# Substitutions in a nanobody against Thermoplasma volcanium TVG0793261

The surface covered by this nanobody lies on the TVG0793261 protein of Thermoplasma volcanium, where a helix and the acidic loop after it adjoin strands bearing aromatic and aliphatic side chains. All structures and binding outcomes described here come from prediction, and none is measured.

Target sequence: MLRKRYIVVYSETPELLSDALFRKFRCKTKFRKENFIIVLASQFNKDKVINYINSEIIGSRTLVTSGTMRKCKAYINDIIGEDETDFEKRSREIEIRNTNQKR

Starting nanobody: QVQLQESGGGLVQAGGSLRLSCTASGRTSSIRIMGWFRQAPGKDREFVAAILWKIGITDNAGSVKGRFTISRDNAKNTVYLQMNSLKPEDTAVYYCAAALRYSRLSIFPGDYWGQGTQVTVSS

Co-folded model of the target and the binder:
């Protein structure tokens, strides 16, 4: 059974990082806010992805992993210092719908 | 509702070192960025260094990179600026600043400011 692994990453160059991760690992970026992205990996390539980010992409650093987007977004929001806004509530609702559809 | 108190400024010879401290009080749990700016006479205020409070990521201005190091002590709500290899052009009033919301560190808006501490580097 393949378990989803979401990786929260800080990056000075989030677009460059997203492109590099897709090219090398086919990992998709599922969310971005400011200098933070959430990347989807599997339980099998998570450690390779983490090592690549921390060793090869200057100005980038992995922070946490989780099995859910909700926990990853909450982690980012706590760092940024935002309460949930109407925009963020709407974005979370769209994500929940998309996750249910992919099941 | 955040107060910032700087300390550690003074007179030092070129090549010397100083450590600035800035302690936050009040509603400090809302702080997301702390950092330092400086202003020399007749010049605009410029970014020196900042730290993203919760995860410790830092950024320094290019002019001080390798010589100045920003750090934090979360338990004391204090940020430090270690200044090594000081030059006369580092002479300025150094201001501590805090922001309550994340932004790119080198351009973070100062929601709260200290009164400043003078650093003078003699030849």

Numbering is sequential along each chain, without an antibody numbering scheme. Substitutions are always in the binder, and each candidate is built on and compared with the incumbent, the best design so far.

At the outset, Arg32 in the binder's CDR1 loop hydrogen-bonds to the backbone of target Asp78. In CDR2, Lys54 forms a salt bridge with that aspartate, while Leu52 and Ile55 rest against target Ile79. Tyr102 in CDR3 lies among target Glu34, Asn35, Phe36 and Ile80, hydrogen-bonding to Asn35 and, backbone to backbone, to Ile80.

## Candidate 1

With proline in place of Ile55, the binder is predicted to bind more loosely. Isoleucine spans target Phe36, Leu63 and Ile79, whereas the compact proline ring misses Phe36, probably leaving this hydrophobic patch underfilled. Binder Arg32 also loses touch with target Ile80 and Gly81.

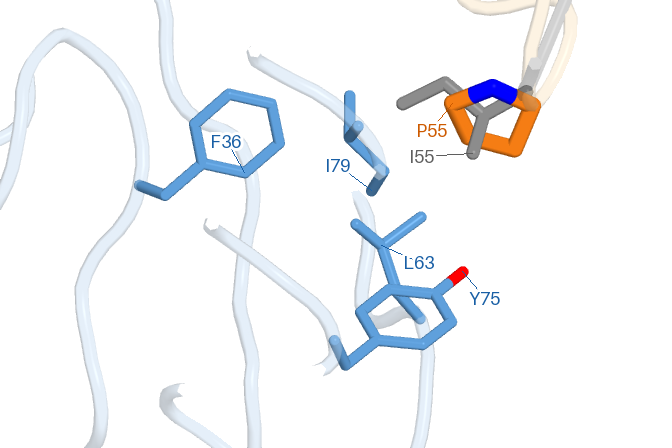
Proline (orange) in place of Ile55 (gray), with target Phe36, Leu63, Tyr75 and Ile79 in blue. Here and below, any dashes link polar atoms that lie close in one sampled model; the text goes by what most predictions agree on, which may be fewer bonds.

## Candidate 2

Threonine in place of Ile31 greatly worsens predicted affinity, and no reliable binding orientation emerges. This CDR1 isoleucine has no lasting contact with the target, so the interface does not explain the loss. It may support the shape of its own loop.

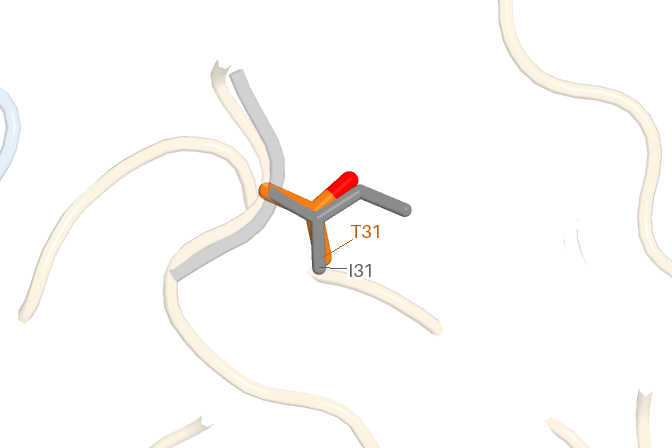
Threonine in place of Ile31, with the designs superposed and no target residue near enough to draw.

## Candidate 3

For phenylalanine in place of Leu52 and isoleucine in place of Leu100, the likely result is much worse binding. The complex cannot be modelled with confidence. Leu52 lies against target Ile79, where a rigid ring may fit poorly, while Leu100 in CDR3 only grazes target Ile80. Either substitution could be responsible.

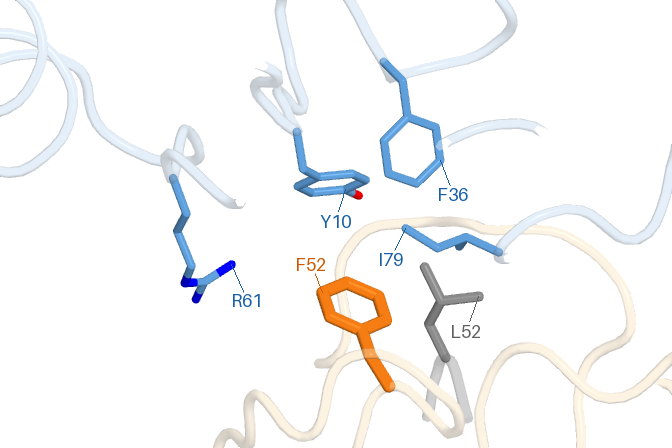
Phenylalanine in place of Leu52, near target Tyr10, Phe36, Arg61 and Ile79.

## Candidate 4

Asparagine in place of Arg32, glutamate in place of Ile55 and tryptophan in place of Tyr102 probably leave the binder binding far less tightly. Its placement becomes uncertain. Together they shorten the side chain reaching target Asp78, bring charge to the hydrophobic patch and enlarge the ring beside target Phe36; their effects cannot be separated.

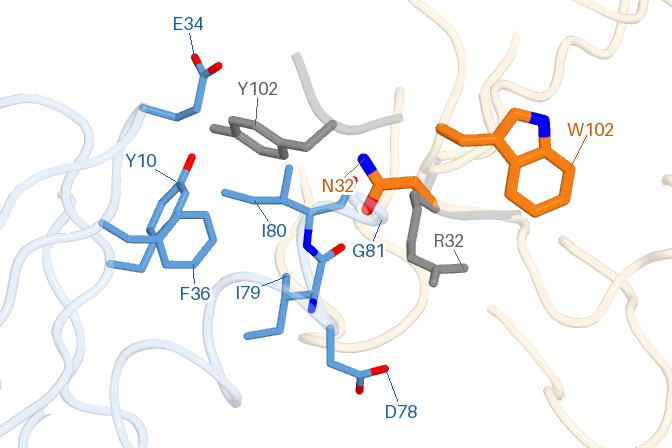
Tryptophan in place of Tyr102 and asparagine in place of Arg32, superposed on the earlier complex near target Phe36, Asp78 and Ile80.

## Candidate 5

The mutant with valine in place of Ile55 and glutamate in place of Tyr102 is classed by prediction as strongly affinity-reducing. No dependable complex is obtained. Valine offers the hydrophobic patch less surface, and glutamate exchanges an aromatic ring for a negative charge near target Glu34. Both are plausible causes.

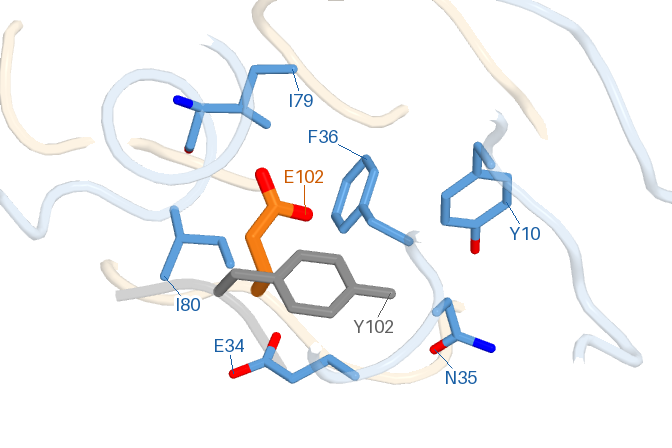
Glutamate in place of Tyr102, near target Glu34, Asn35, Phe36 and Ile80.

## Candidate 6

Where glycine stands in place of Arg104, predicted affinity climbs. This CDR3 arginine only brushes target Glu12 and Asn35, and glycine keeps no contact, but binder Arg32 gains a salt bridge with target Asp78. Removing a long, little-used side chain may let the loops settle better. This candidate becomes the incumbent.

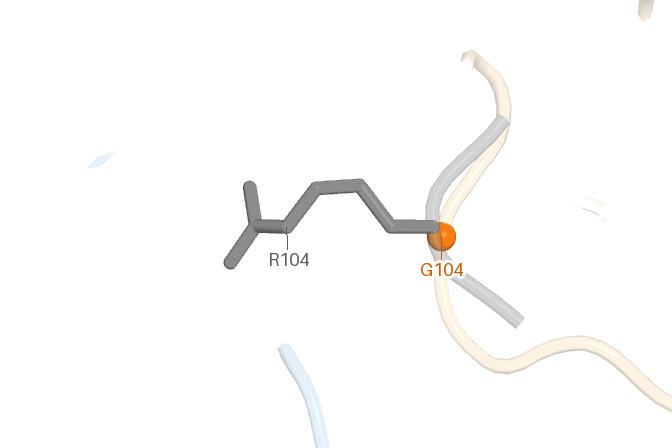
Glycine in place of Arg104, with the designs superposed and no target residue near enough to draw.

## Candidate 7

With serine in place of Leu52, the binder is predicted to bind far more loosely. It no longer docks convincingly. A small polar side chain cannot cover target Ile79 as leucine does, and because the substitution stands alone, it suggests that this position needs nonpolar bulk.

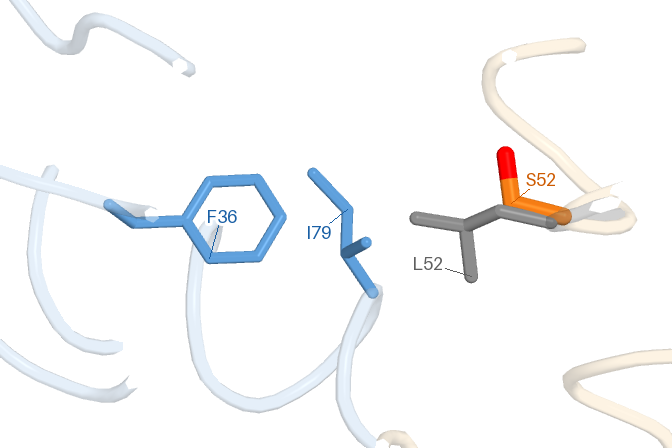
Serine in place of Leu52, superposed on the earlier complex near target Phe36 and Ile79.

## Candidate 8

Valine in place of Arg27, tyrosine in place of Arg32 and glutamate in place of Arg101 sharply worsen predicted affinity. The binding orientation is unresolved. In the incumbent these arginines form salt bridges with target Glu82, Asp78 and Glu34, respectively. Stripping positive charge and adding a carboxylate probably suits this acidic surface badly, though no single substitution can be blamed.

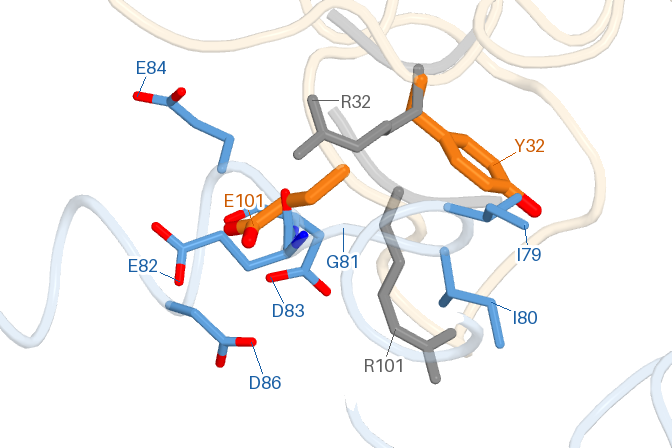
Tyrosine in place of Arg32 and glutamate in place of Arg101, superposed on the earlier complex along target Ile79 to Glu84.

## Candidate 9

For glutamate in place of Lys54, methionine in place of Tyr102 and histidine in place of Tyr112, the forecast is much worse binding. No trustworthy arrangement is found. Glutamate could repel target Asp78, which lysine attracts, and methionine lacks the tyrosine's ring and hydroxyl. The hydrogen bond from Tyr112 in CDR3 to target Glu84 is also at stake, so the cause is ambiguous.

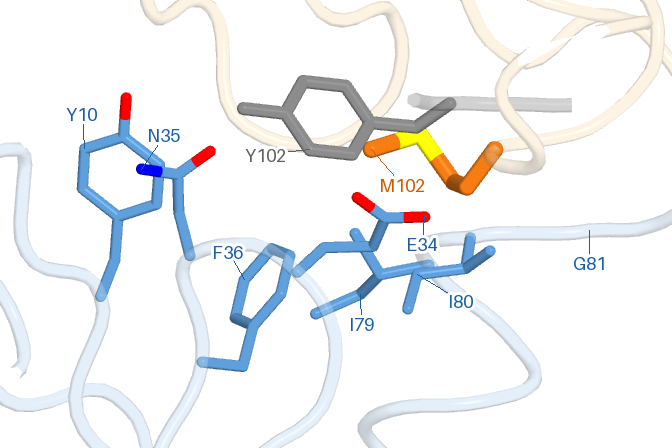
Methionine in place of Tyr102, superposed on the earlier complex near target Glu34, Asn35, Phe36 and Ile80.

## Candidate 10

Leucine in place of Trp53 and leucine in place of Ile57 probably leave the binder binding more tightly. Within CDR2, neither residue at 53 engages the target consistently, and both residues at 57 lean on target Tyr10. The contacts therefore do not explain the gain. Both substitutions pass into the new incumbent.

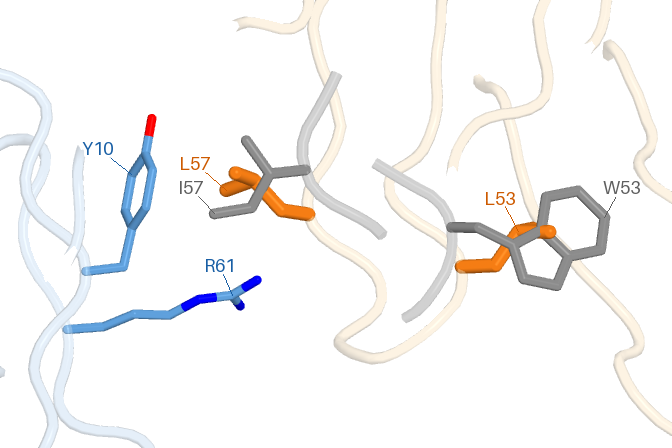
Leucine in place of both Ile57 and Trp53, with target Tyr10 and Arg61.

## Candidate 11

The mutant with valine in place of Ile33, arginine in place of Ala99 and asparagine in place of Ile107 is classed by prediction as affinity-enhancing. Arg99 in CDR3 forms a salt bridge with target Asp83, which alanine cannot do, while binder Arg101 gives up its own bridge to Asp83 and meets target Gly81. Binder Tyr112 gains a hydrogen bond to target Glu84.

Positions 33 and 107 stay clear of the target. The new charge pairing is an attractive explanation, but it is not isolated, and all three substitutions are carried forward.

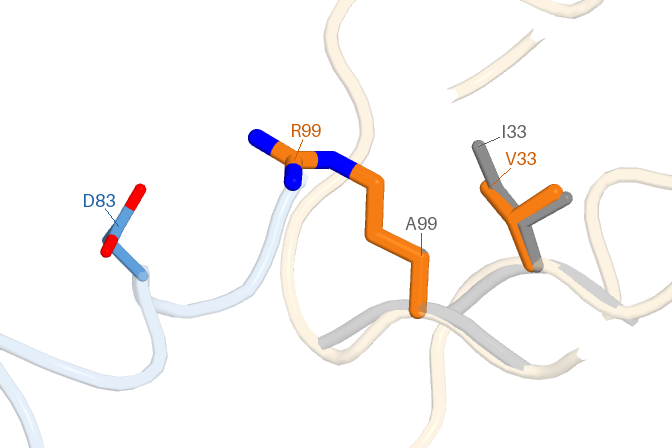
Arginine in place of Ala99 and valine in place of Ile33, with the designs superposed and target Asp83 drawn.

## Candidate 12

Where proline stands in place of Arg99, predicted affinity falls steeply. The bridge to target Asp83 disappears, the binder sits differently, and its Arg32 loses the salt bridge with target Asp78. Since earlier designs dock with alanine here, proline's backbone constraint may add to the cost of the missing charge.

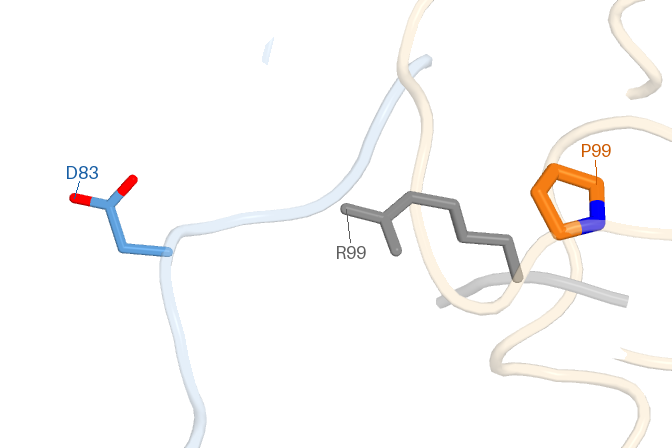
Proline in place of Arg99, with target Asp83.

## Candidate 13

With isoleucine in place of Val33, isoleucine in place of Leu57 and arginine in place of Gly104, the binder is predicted to bind more loosely. Of these restored starting residues, only Ile57 holds against the target, at Tyr10 and Arg61. Binder Arg32 gains a hydrogen bond to the backbone of target Ile79, but Arg32 and Arg99 lose their salt bridges to target Asp78 and Asp83, suggesting an indirect effect.

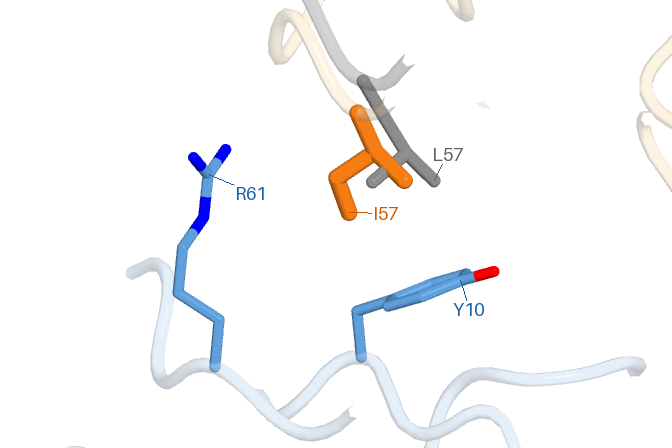
Isoleucine in place of Leu57, with target Tyr10 and Arg61.

## Candidate 14

Isoleucine in place of Leu52, isoleucine in place of Arg101 and valine in place of Asp111 greatly worsen predicted affinity. Arg101 runs along target Ile80 to Asp83 and pairs with target Glu34, despite the nearby positive charge of target Lys33; isoleucine retains only Asp83. Ile52 merely skims target Phe36 and Ile79, and position 111 stays off the interface. The binder moves, losing the Arg99 bridge and Tyr112 hydrogen bond. Lost reach and charge at 101 may contribute, but are not tested alone.

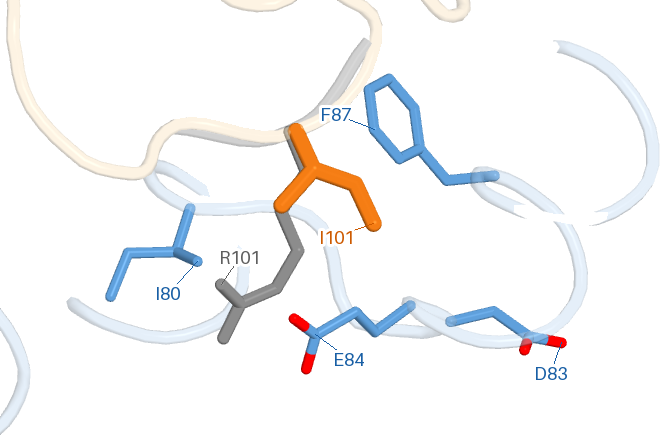
Isoleucine in place of Arg101, with the designs superposed near target Ile80, Asp83, Glu84 and Phe87.

## Candidate 15

For tryptophan in place of Leu57 and lysine in place of Tyr102, the likely result is much worse binding. The model finds no secure placement. Tryptophan may crowd target Tyr10, and lysine, although opposite in charge to target Glu34, offers no flat ring to target Phe36 and Ile80. Their shares of the loss are unknown.

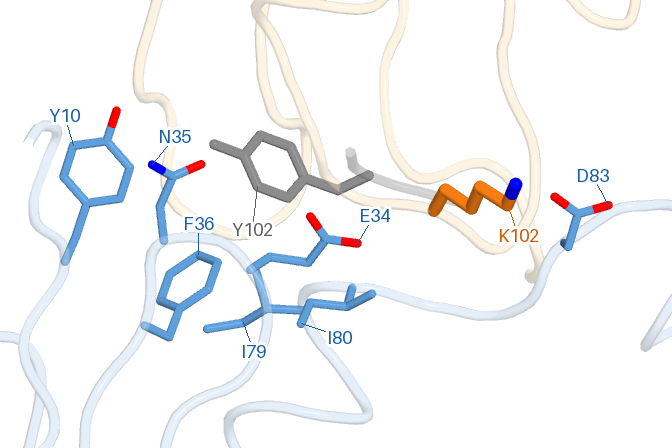
Lysine in place of Tyr102, superposed on the earlier complex near target Glu34, Asn35, Phe36 and Ile80.

## Candidate 16

Tyrosine in place of Ile55 probably leaves the binder binding far less tightly. The backbone hydrogen bond to target Arg61 and the contact with target Ile79 survive, but target Phe36 and Leu63 are no longer reached. Binder Asp59 also nears the like-charged target Glu12. As both proline and the larger tyrosine lose Phe36, the patch appears to select for shape more than bulk.

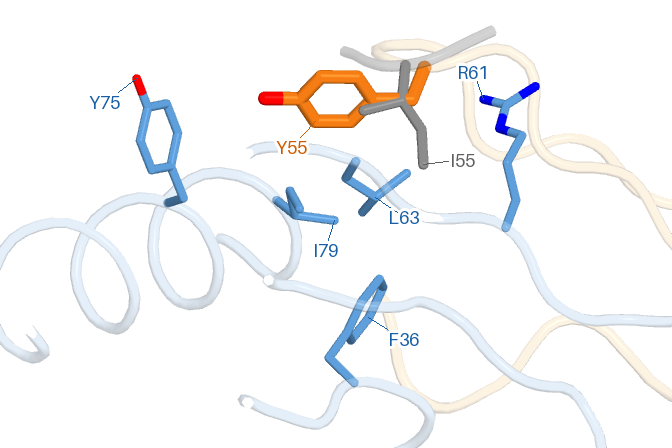
Tyrosine in place of Ile55, among target Phe36, Arg61, Leu63, Tyr75 and Ile79.

## Candidate 17

The mutant with tryptophan in place of Leu53 and arginine in place of Gly104 is classed by prediction as strongly affinity-reducing. Trp53 stays off the target, and Arg104 only grazes target Asn35. Binder Arg101 gains a salt bridge with target Glu82, but Arg99 loses its bridge to target Asp83. That loss also accompanies Arg104 in candidate 13, hinting that it unsettles CDR3.

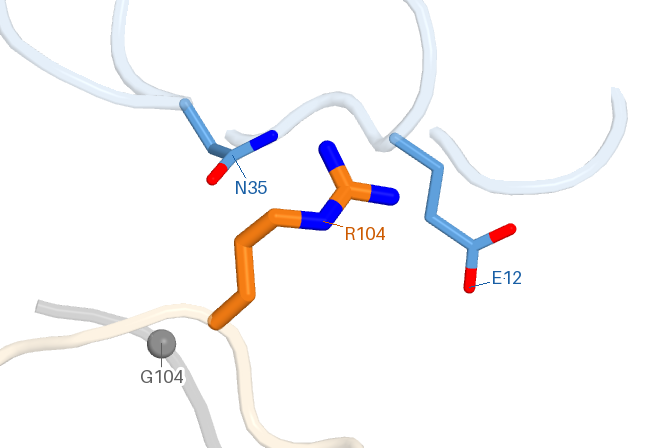
Arginine in place of Gly104, with target Glu12 and Asn35.

## Candidate 18

Where glycine stands in place of Ser30, lysine in place of Arg32 and asparagine in place of Leu100, predicted affinity drops sharply. Lysine keeps the hydrogen bond and salt bridge to target Asp78 but leaves target Ile79 and Ile80. Asn100 gives up leucine's contact with target Glu84, position 30 remains off the interface, and the Arg99 bridge is lost. Preserving charge at 32 is thus insufficient in this combination.

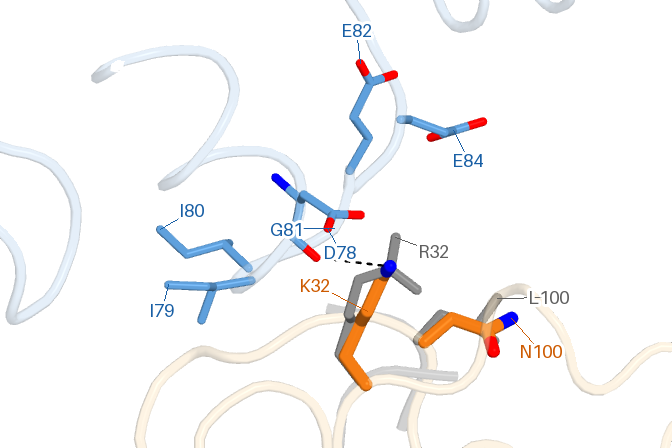
Lysine in place of Arg32 and asparagine in place of Leu100, beside target Asp78 to Glu82 and Glu84.

## Candidate 19

With isoleucine in place of Leu57, the binder is predicted to bind about as tightly as the incumbent, which is retained. Both isomers meet target Tyr10, and isoleucine also touches target Arg61. This tolerance suggests that Leu53 drives the gain in candidate 10, and that the loss in candidate 13 arises at 33 or 104.

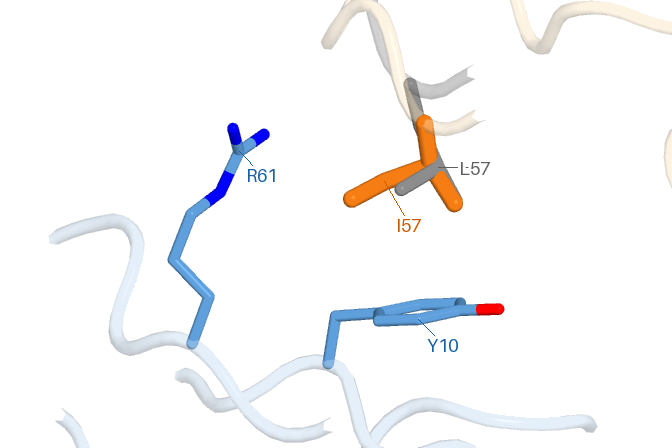
Isoleucine in place of Leu57 as a lone substitution, with target Tyr10 and Arg61.

## The final design and the target's preferences

The best design is candidate 11, which carries Val33, Leu53, Leu57, Arg99, Gly104 and Asn107. Its interface is modelled with confidence, and it is predicted to bind far better than the starting nanobody.

Final sequence: QVQLQESGGGLVQAGGSLRLSCTASGRTSSIRVMGWFRQAPGKDREFVAAILLKIGLTDNAGSVKGRFTISRDNAKNTVYLQMNSLKPEDTAVYYCAARLRYSGLSNFPGDYWGQGTQVTVSS

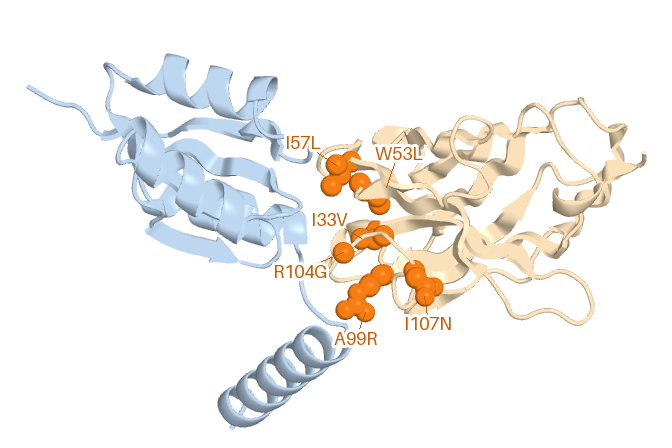
The whole final complex, with the target pale blue, the binder pale orange and side chains that differ from the start as orange spheres.

The predictions favor aliphatic side chains on the target's hydrophobic patch: leucine at binder position 52 against Ile79, isoleucine at 55 across Phe36, Leu63 and Ile79, and either isomer at 57 against Tyr10. For the target's acidic residues they favor long, positive side chains, with binder Arg32 and Lys54 at Asp78, Arg99 at Asp83 and Arg101 at Glu34. Binder Tyr102 lies between these regions, and every candidate replacing it fares much worse, although always with other substitutions present.

Positions with little or no target contact also matter, the predictions favoring isoleucine at 31, glycine at 104 and, less directly, leucine at 53. They argue against serine at 52, proline or tyrosine at 55, proline at 99, threonine at 31 and arginine at 104 and, from combined substitutions only, against turning negative charge toward this acidic surface.